Fitting a minibinder to an NlpC/P60 domain

A cysteine, the residue this enzyme family typically uses for catalysis, marks the site on our target, a bacterial NlpC/P60 domain-containing protein. The binder has 64 residues. Every structure and binding effect here is computed rather than measured.

Target sequence: MGGMLLIVMWCVTGAGCVPRTTRTPQRDALVEEIRRFKGTPYLYGGSTPKGTDCSGFTMTVLKRFGVKLPHSASKQFKMGRSVSRRNLKMGDLVFFRRGRKGSINHVGIYLWDGKMVHASSSRGVIVVKWEGNIYYEHRYAGARRIIDF

Starting binder: VNGDEDSPGNQEEYMELFNRVMKARIAGDKEAFLYYFAKFKEKFPKSDDLPELRKYQFELFYLQ

Predicted structure:
């Protein structure tokens, strides 16, 4: 009989798997709620798995954890505490501007390894690697921790 | 909602062209910059990024 420990990896479609040593029940619940939105198309003003916009997605996901967010990325940017790039953790909200100097117009949920899940206006709810992507880096405004996962 | 992104449909193409323009800028590649910025302007003539990209064009061709 092999004595090898079976490492159970928690996976998010398009994001890869989270090593077991970083799992908590609360993080597992976050992944499960994100999975409810798999394949959800973008819908301006929406907040359900049938259609959602960027802040509707973050609002609805965090609502499961007792957090009330406004349905507006710019208003969400004023909540919780500011988080530096190097301290990003799974569940932090990451925010983007209309352009380099524009107003906040987009938000996603940070996962790991420079990846986020977000409602993309062209692709719906997907995972992307935003770190190192010039478009996202150019627009990056900062991060907020509303709840510690 | 209020102030959220409201320009569906073309974001992937926008991002791809924007990234090519910016990569050309970073590399100092004048020929690639002209090519991709012309395509960007044609496809996205009302883009909020145009003033900044026009500034980069000036910097690349006149200040380097």
């Amino acid at each position: 009989m092999g004595g090898m420990l079976l490492i159970v990896m928690w996976c998010v479609t398009g994001a890869g798997c989270v090593p077991r040593t970083t799992r908590t029940p609360q993080r597992d619940a976050l992944v499960e709620e994100i999975r409810r939105f798999k394949g959800t198309p973008y819908l301006y003003g929406g907040s359900t798995p049938k259609g959602t916009d960027c802040s509707g997605f973050t609002m609805t996901v965090l609502k499961r954890f007792g957090v009330k967010l406004p349905h507006s990325a710019s208003k969400q940017f004023k909540m919780g505490r500011s988080v530096s790039r190097r301290n990003l953790k799974m569940g932090d909200l990451v925010f983007f501007r209309r352009g380099r100097k524009g107003s906040i117009n987009h938000v996603g949920i940070y996962l790991w390894d420079g990846k986020m899940v977000h409602a993309s206006s062209s692709r719906g709810v997907i995972v992307v690697k935003w770190e190192g992507n010039i478009y996202y880096e150019h627009r990056y405004a900062g991060a907020r921790r509303i709840i510690d996962f | 909602v209020n102030g959220d992104e409201d320009s569906p449909g073309n974001q992937e193409e926008y991002m791809e062209l924007f990234n090519r323009v910016m990569k050309a800028r970073i590399a100092g590649d004048k020929e690639a910059f002209l090519y991709y910025f012309a395509k960007f302007k044609e496809k996205f003539p009302k883009s909020d990024d145009l003033p900044e990209l026009r500034k980069y064009q000036f910097e690349l061709f006149y200040l380097q």

Each variant mutates the binder and is compared with the parent sequence, the best design so far.

Q: In the binder's opening loop, Asp4 touches target Cys54, Ser55 and Ala73. In helix 1, Tyr14 and Lys23 rest on target Tyr135 and Ile134, and in helix 3, Glu52 pairs with target Arg100. After D4P, Y14E, K23F and E52D, does the binder attach better?

A: No, it is predicted to attach far less well. No reliable pose emerges, and the four mutations cannot be judged separately.

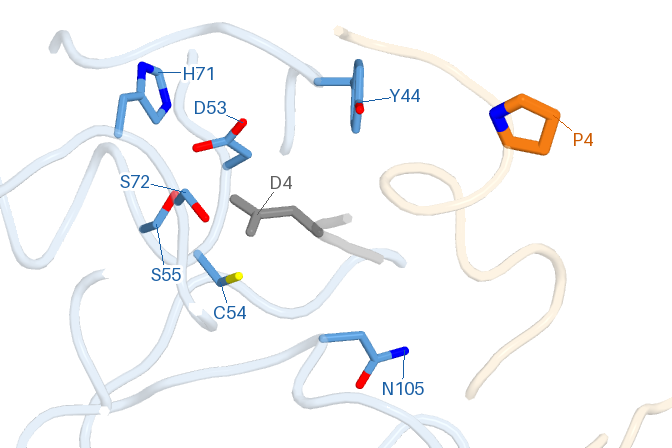
D4P on the parent's pose near target Cys54 and Ser55, with the old side chain gray, the new one orange and target residues blue. The close-ups each come from a single predicted structure, whose polar contacts are dashed; a bond that most other predictions lack is treated as absent in the text.

Q: Loop residue Val1 lies against target Tyr44, Gly45 and His71, while Ser7 grazes target Ser121. Would V1Y with S7E be worth keeping?

A: Yes, predicted binding improves, and both enter the parent sequence. Tyr1 adds a hydrogen bond to target Asp53, while Glu7 lies against target His106 and hydrogen-bonds to Ser121. Longer reach may help at either position.

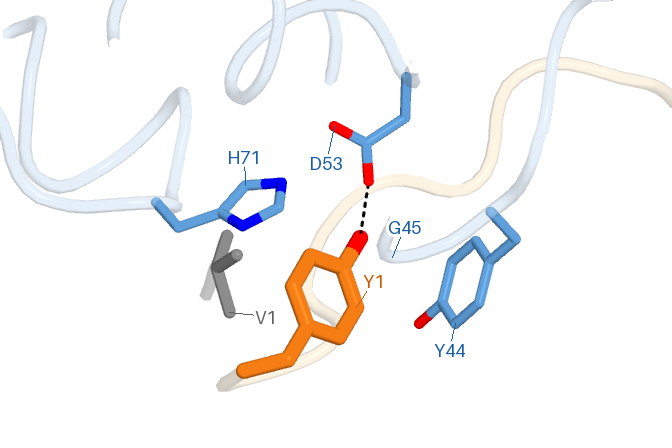
V1Y near target Tyr44, Asp53 and His71, with the old binder laid onto the new pose.

Q: Glu7 now holds target His106 and Ser121, and Met15 in helix 1 covers target Tyr135 and Tyr136. Do E7D and M15I improve, impair or maintain binding?

A: They likely impair it. Ile15 keeps both tyrosine contacts, but Asp7, one carbon shorter, hardly reaches Ser121, making it the likelier cause.

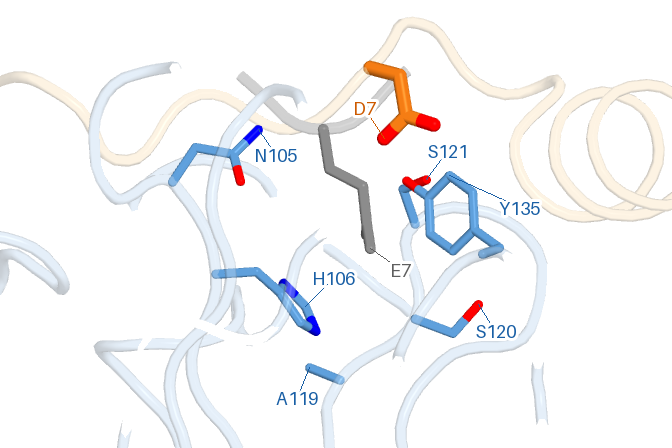
E7D near target His106 and Ser121.

Q: Tyr1 hydrogen-bonds to target Asp53, and Glu7 to target Ser121. Is attachment better after Y1V and E7D?

A: No, it is computed to be weaker. Valine has no hydroxyl to offer Asp53, and Asp7 again falls short. Either loss could matter.

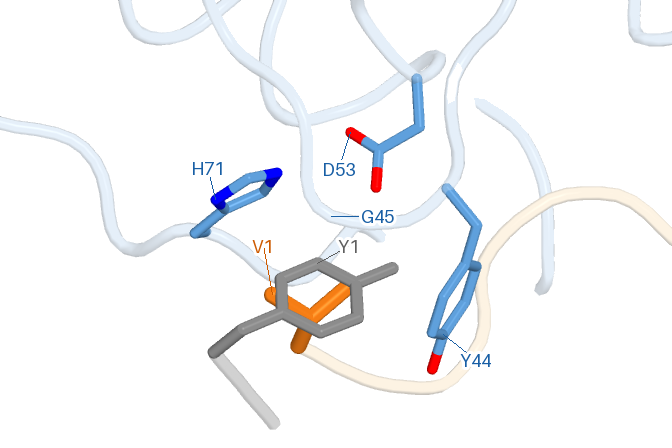
Y1V near target Tyr44, Asp53 and His71.

Q: Along helix 1, Tyr14, Phe18 and Met22 cover target Ile134, Tyr135 and His138, while Glu52 pairs with target Arg100. Is it worth adopting Y14T, F18W, M22R and E52M?

A: No, predicted binding declines sharply, with no dependable pose. Reshaping a hydrophobic face while removing a salt bridge may be too disruptive.

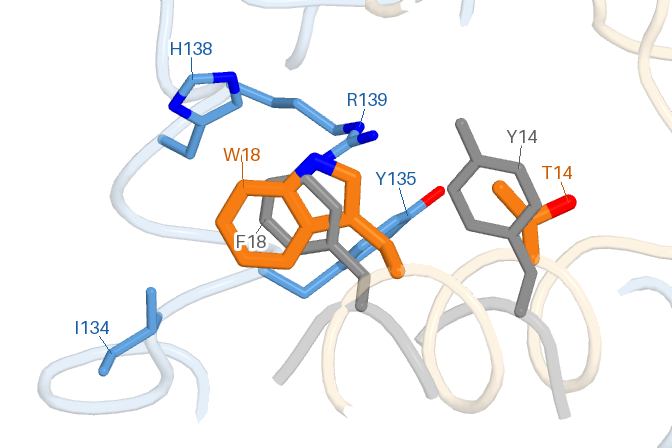
F18W and Y14T near target Tyr135, His138 and Arg139.

Q: Loop residue Asn2 hydrogen-bonds to target Ser72, and Met15 rests on target Tyr135 and Tyr136. What is the expected effect of N2D with M15Q?

A: Binding is likely impaired. Asp2 loses that bond, while Gln15 gains one to Tyr136. A more polar side chain may suit those rings poorly, though neither mutation is tested alone.

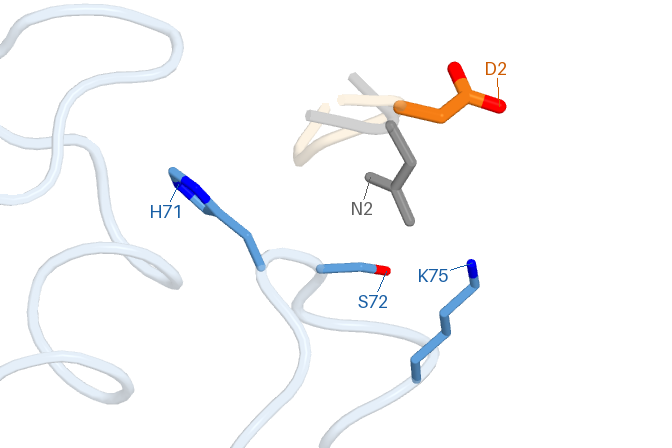
N2D near target His71, Ser72 and Lys75.

Q: Asn2 both touches and hydrogen-bonds to target Ser72. Does the binder attach better after N2P alone?

A: Yes, it is predicted to, and Pro2 joins the parent sequence. Proline makes only glancing contact, but Tyr1 trades its Asp53 bond for backbone hydrogen bonds to target Tyr44 and His71. The rigid ring plausibly holds the loop in a useful shape.

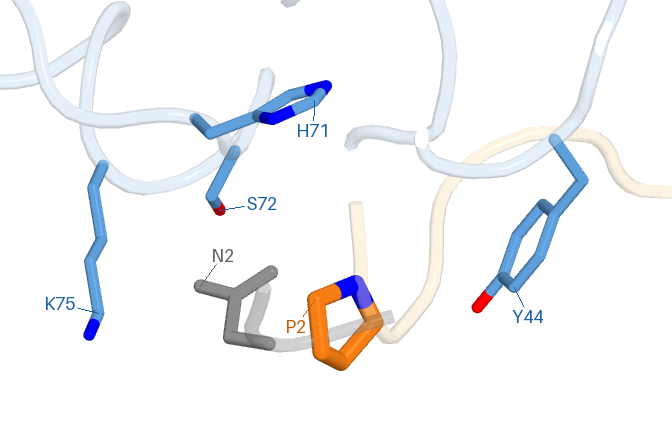
N2P near target Tyr44, His71 and Ser72.

Q: The backbone of Glu12, in helix 1, hydrogen-bonds to target Ser122, and loop residue Asp48 forms a salt bridge with target Arg98. Would E12D with D48Y be worth keeping?

A: No, modelled binding declines. Asp12 gains a salt bridge to target Arg123, while Tyr48 still leans on Arg98 but cannot pair with its charge.

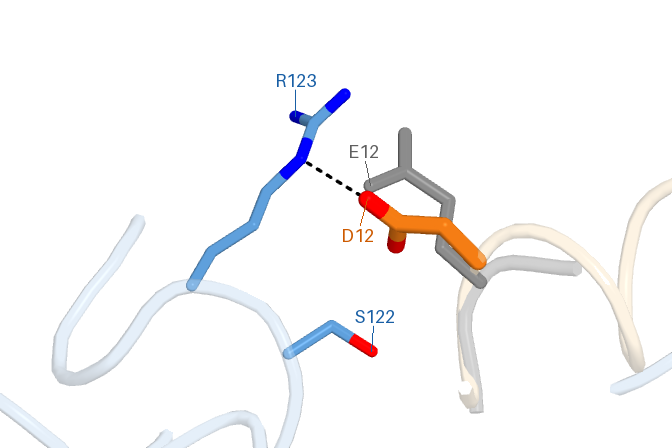
E12D near target Ser122 and Arg123.

Q: Does E12D alone, at that same contact with target Ser122, improve, impair or maintain binding?

A: It likely impairs it, despite again pairing with Arg123. Binder Asp6 and Gln11 slip off target Tyr44 and Tyr135, respectively, so the shorter side chain may gain its salt bridge by shifting its neighbors.

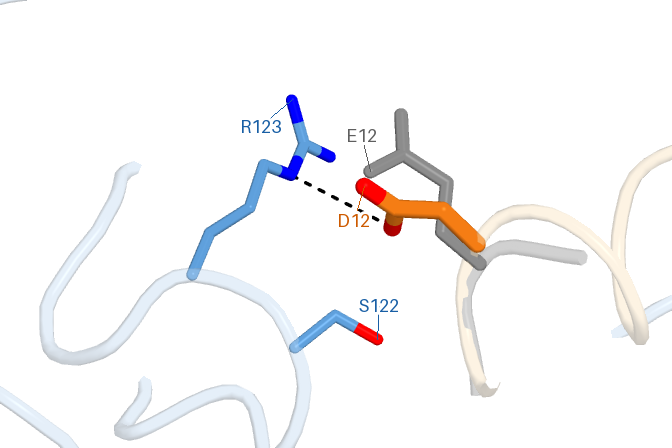
E12D beside target Ser122 and Arg123.

Q: Glu12 meets target Ser122, and Lys23 rests on target Ile134. Does E12D with K23R attach better?

A: No, predicted attachment is weaker. Asp12 pairs with Arg123 as before, and Arg23 only brushes Ile134. Since E12D is unfavorable alone, the effect of K23R is unclear.

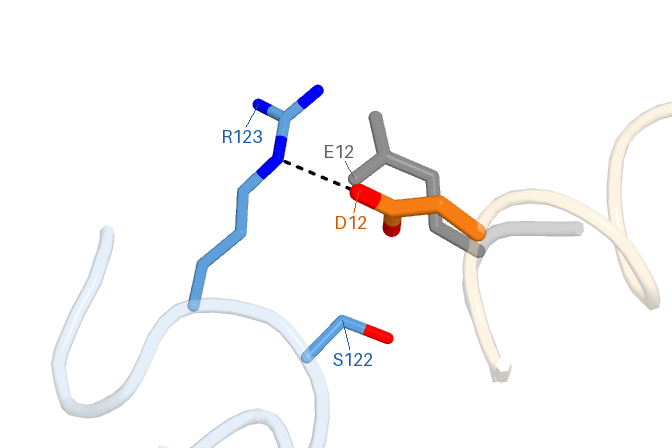
E12D with target Ser122 and Arg123.

Q: Loop residue Glu5 hydrogen-bonds to target Tyr42, Asn105 and His106, and Asp6 touches target Tyr44. Met15 covers target Tyr135 and Tyr136, and Asp48 pairs with target Arg98. Are E5R, D6L, M15I and D48Y worth adopting?

A: Yes, computed binding improves, and all four enter the parent sequence. Arg5 lies against Tyr44, and Leu6 against target His106 and Ser121. Ile15 and Tyr48 keep their packing partners, and Glu12 now reaches target Arg123. Shedding two acids from a loop near target Asp53 may help, but no single mutation can take the credit.

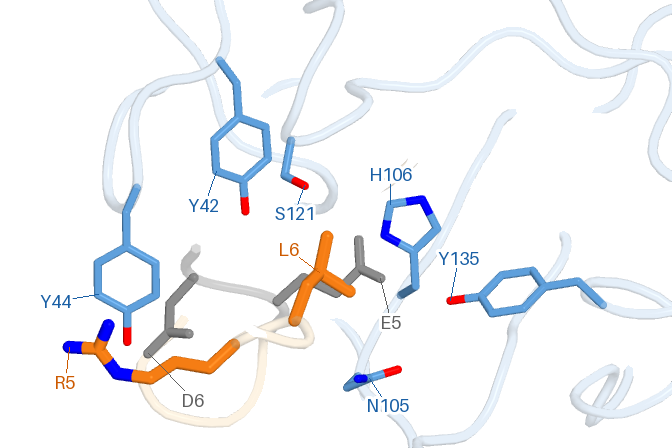
E5R and D6L near target Tyr44, Asn105, His106 and Ser121.

Q: Tyr1 and Pro2 bond through their backbones to target Tyr44, Asp4 nestles against target Cys54 and Ser55, and Met22 touches target Ile134. How are Y1F, P2F, D4W and M22L expected to affect binding?

A: They likely impair it greatly, leaving no trustworthy pose. Two added bulky aromatics could crowd the loop, though the cause is unresolved.

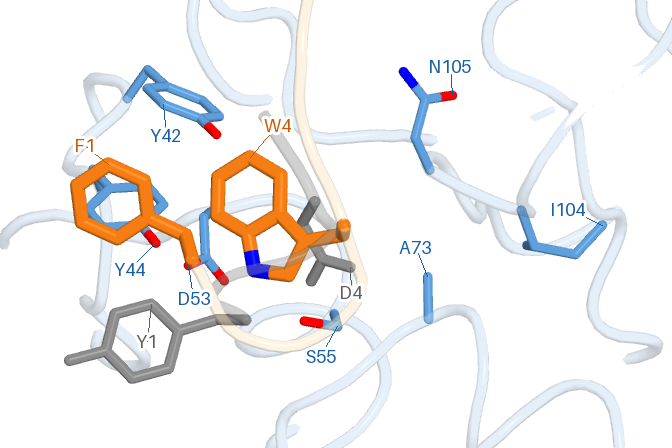
D4W and Y1F near target Tyr44, Asp53 and Ser55.

Q: Glu12 now forms a salt bridge with target Arg123, while Phe61 in helix 3 has no steady target contact. Is attachment better after E12D and F61M?

A: No, it is predicted to be far worse. The binder takes a different pose, with neither new residue steadily touching the target. The contacts do not explain the shift.

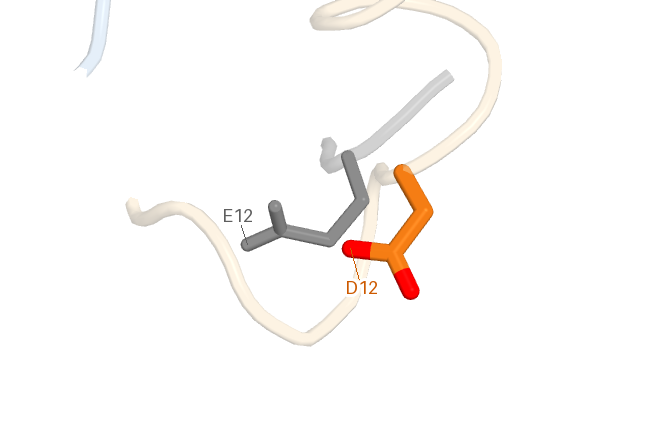
E12D with the old binder laid onto the new pose, and no target residue close enough to draw.

Q: Asp49 in helix 3 forms a salt bridge with target Arg139. Would D49A be worth keeping?

A: No, predicted binding falls steeply, and no convincing pose remains. Alanine cannot pair with arginine, so this lone mutation suggests that the salt bridge anchors the helix, although Asp49 could also support the binder's fold.

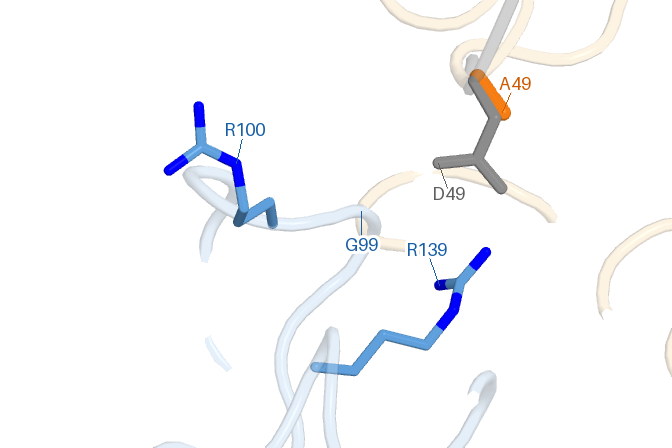
D49A laid onto the parent's pose near target Arg100 and Arg139.

Q: Tyr1 and Pro2 meet target Tyr44, Gln11 in helix 1 bonds to target Ser120 and Ser121, and Glu52 bonds to target Arg100 and His138. Do Y1V, P2N, Q11E and E52D improve, impair or maintain binding?

A: They likely impair it greatly. Val1 and Glu11 stay engaged, but Asn2 makes only faint contact, and Asp52 touches His138 without reaching Arg100. Losing both the proline and that salt bridge may account for it.

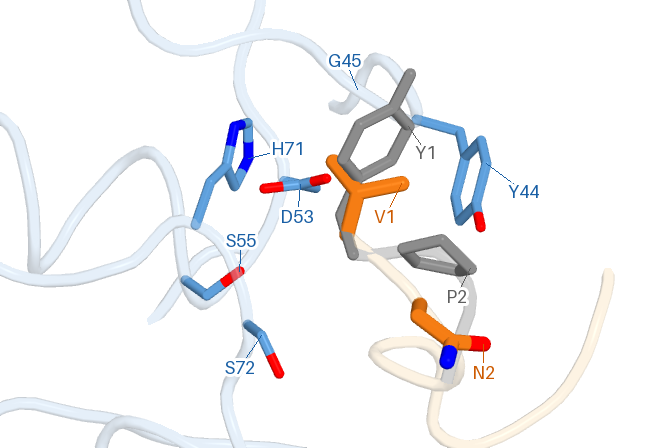
Y1V and P2N near target Tyr44, His71 and Ser72.

Q: Leu6 sits against target His106 and Ser121, and Phe18 spans target Tyr135 and His138. Does the binder attach better after L6A and F18N?

A: No, modelled attachment is much weaker. Ala6 loses His106 and Asn18 loses His138, suggesting that hydrophobic bulk matters at one or both positions.

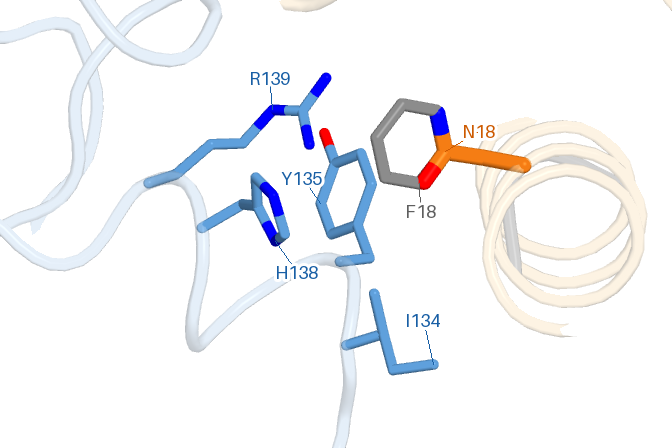
F18N near target Tyr135 and His138.

The best design overall carries V1Y, N2P, E5R, D6L, S7E, M15I and D48Y. Its predicted binding is far better than the starting binder's, with a confidently modelled interface.

Final binder: YPGDRLEPGNQEEYIELFNRVMKARIAGDKEAFLYYFAKFKEKFPKSYDLPELRKYQFELFYLQ

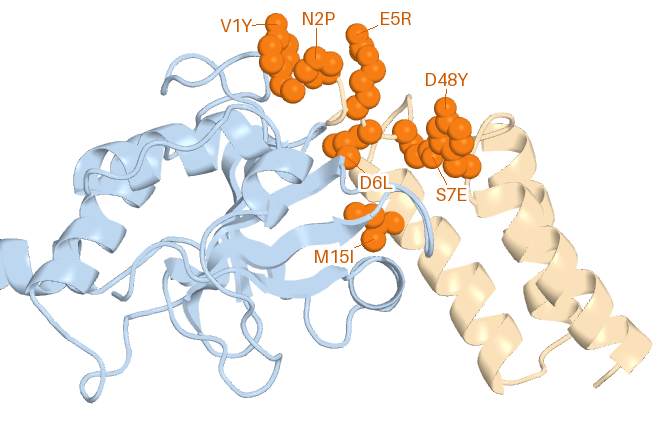
The final complex, with the target pale blue, the binder pale orange and the changed side chains as orange spheres.

In the binder's opening loop, the predictions favor Tyr1 and a rigid Pro2 beside target Tyr44 and His71, a compact Asp4 by target Cys54, and Arg5 and Leu6 against target Tyr44 and His106. Along helix 1, they favor polar Gln11 and Glu12 facing target Ser120 to Arg123, then hydrophobic Tyr14, Ile15, Phe18 and Met22 over target Ile134 to His138. In helix 3, they favor the acids Asp49 and Glu52 opposite target Arg139 and Arg100.

The clearest changes to avoid, each tested alone, are replacing Asp49 with alanine and shortening Glu12. Shortening Glu7 or Glu52, crowding the loop with aromatics and shrinking Leu6 or Phe18 also look unfavorable, though that evidence comes only from combined mutations.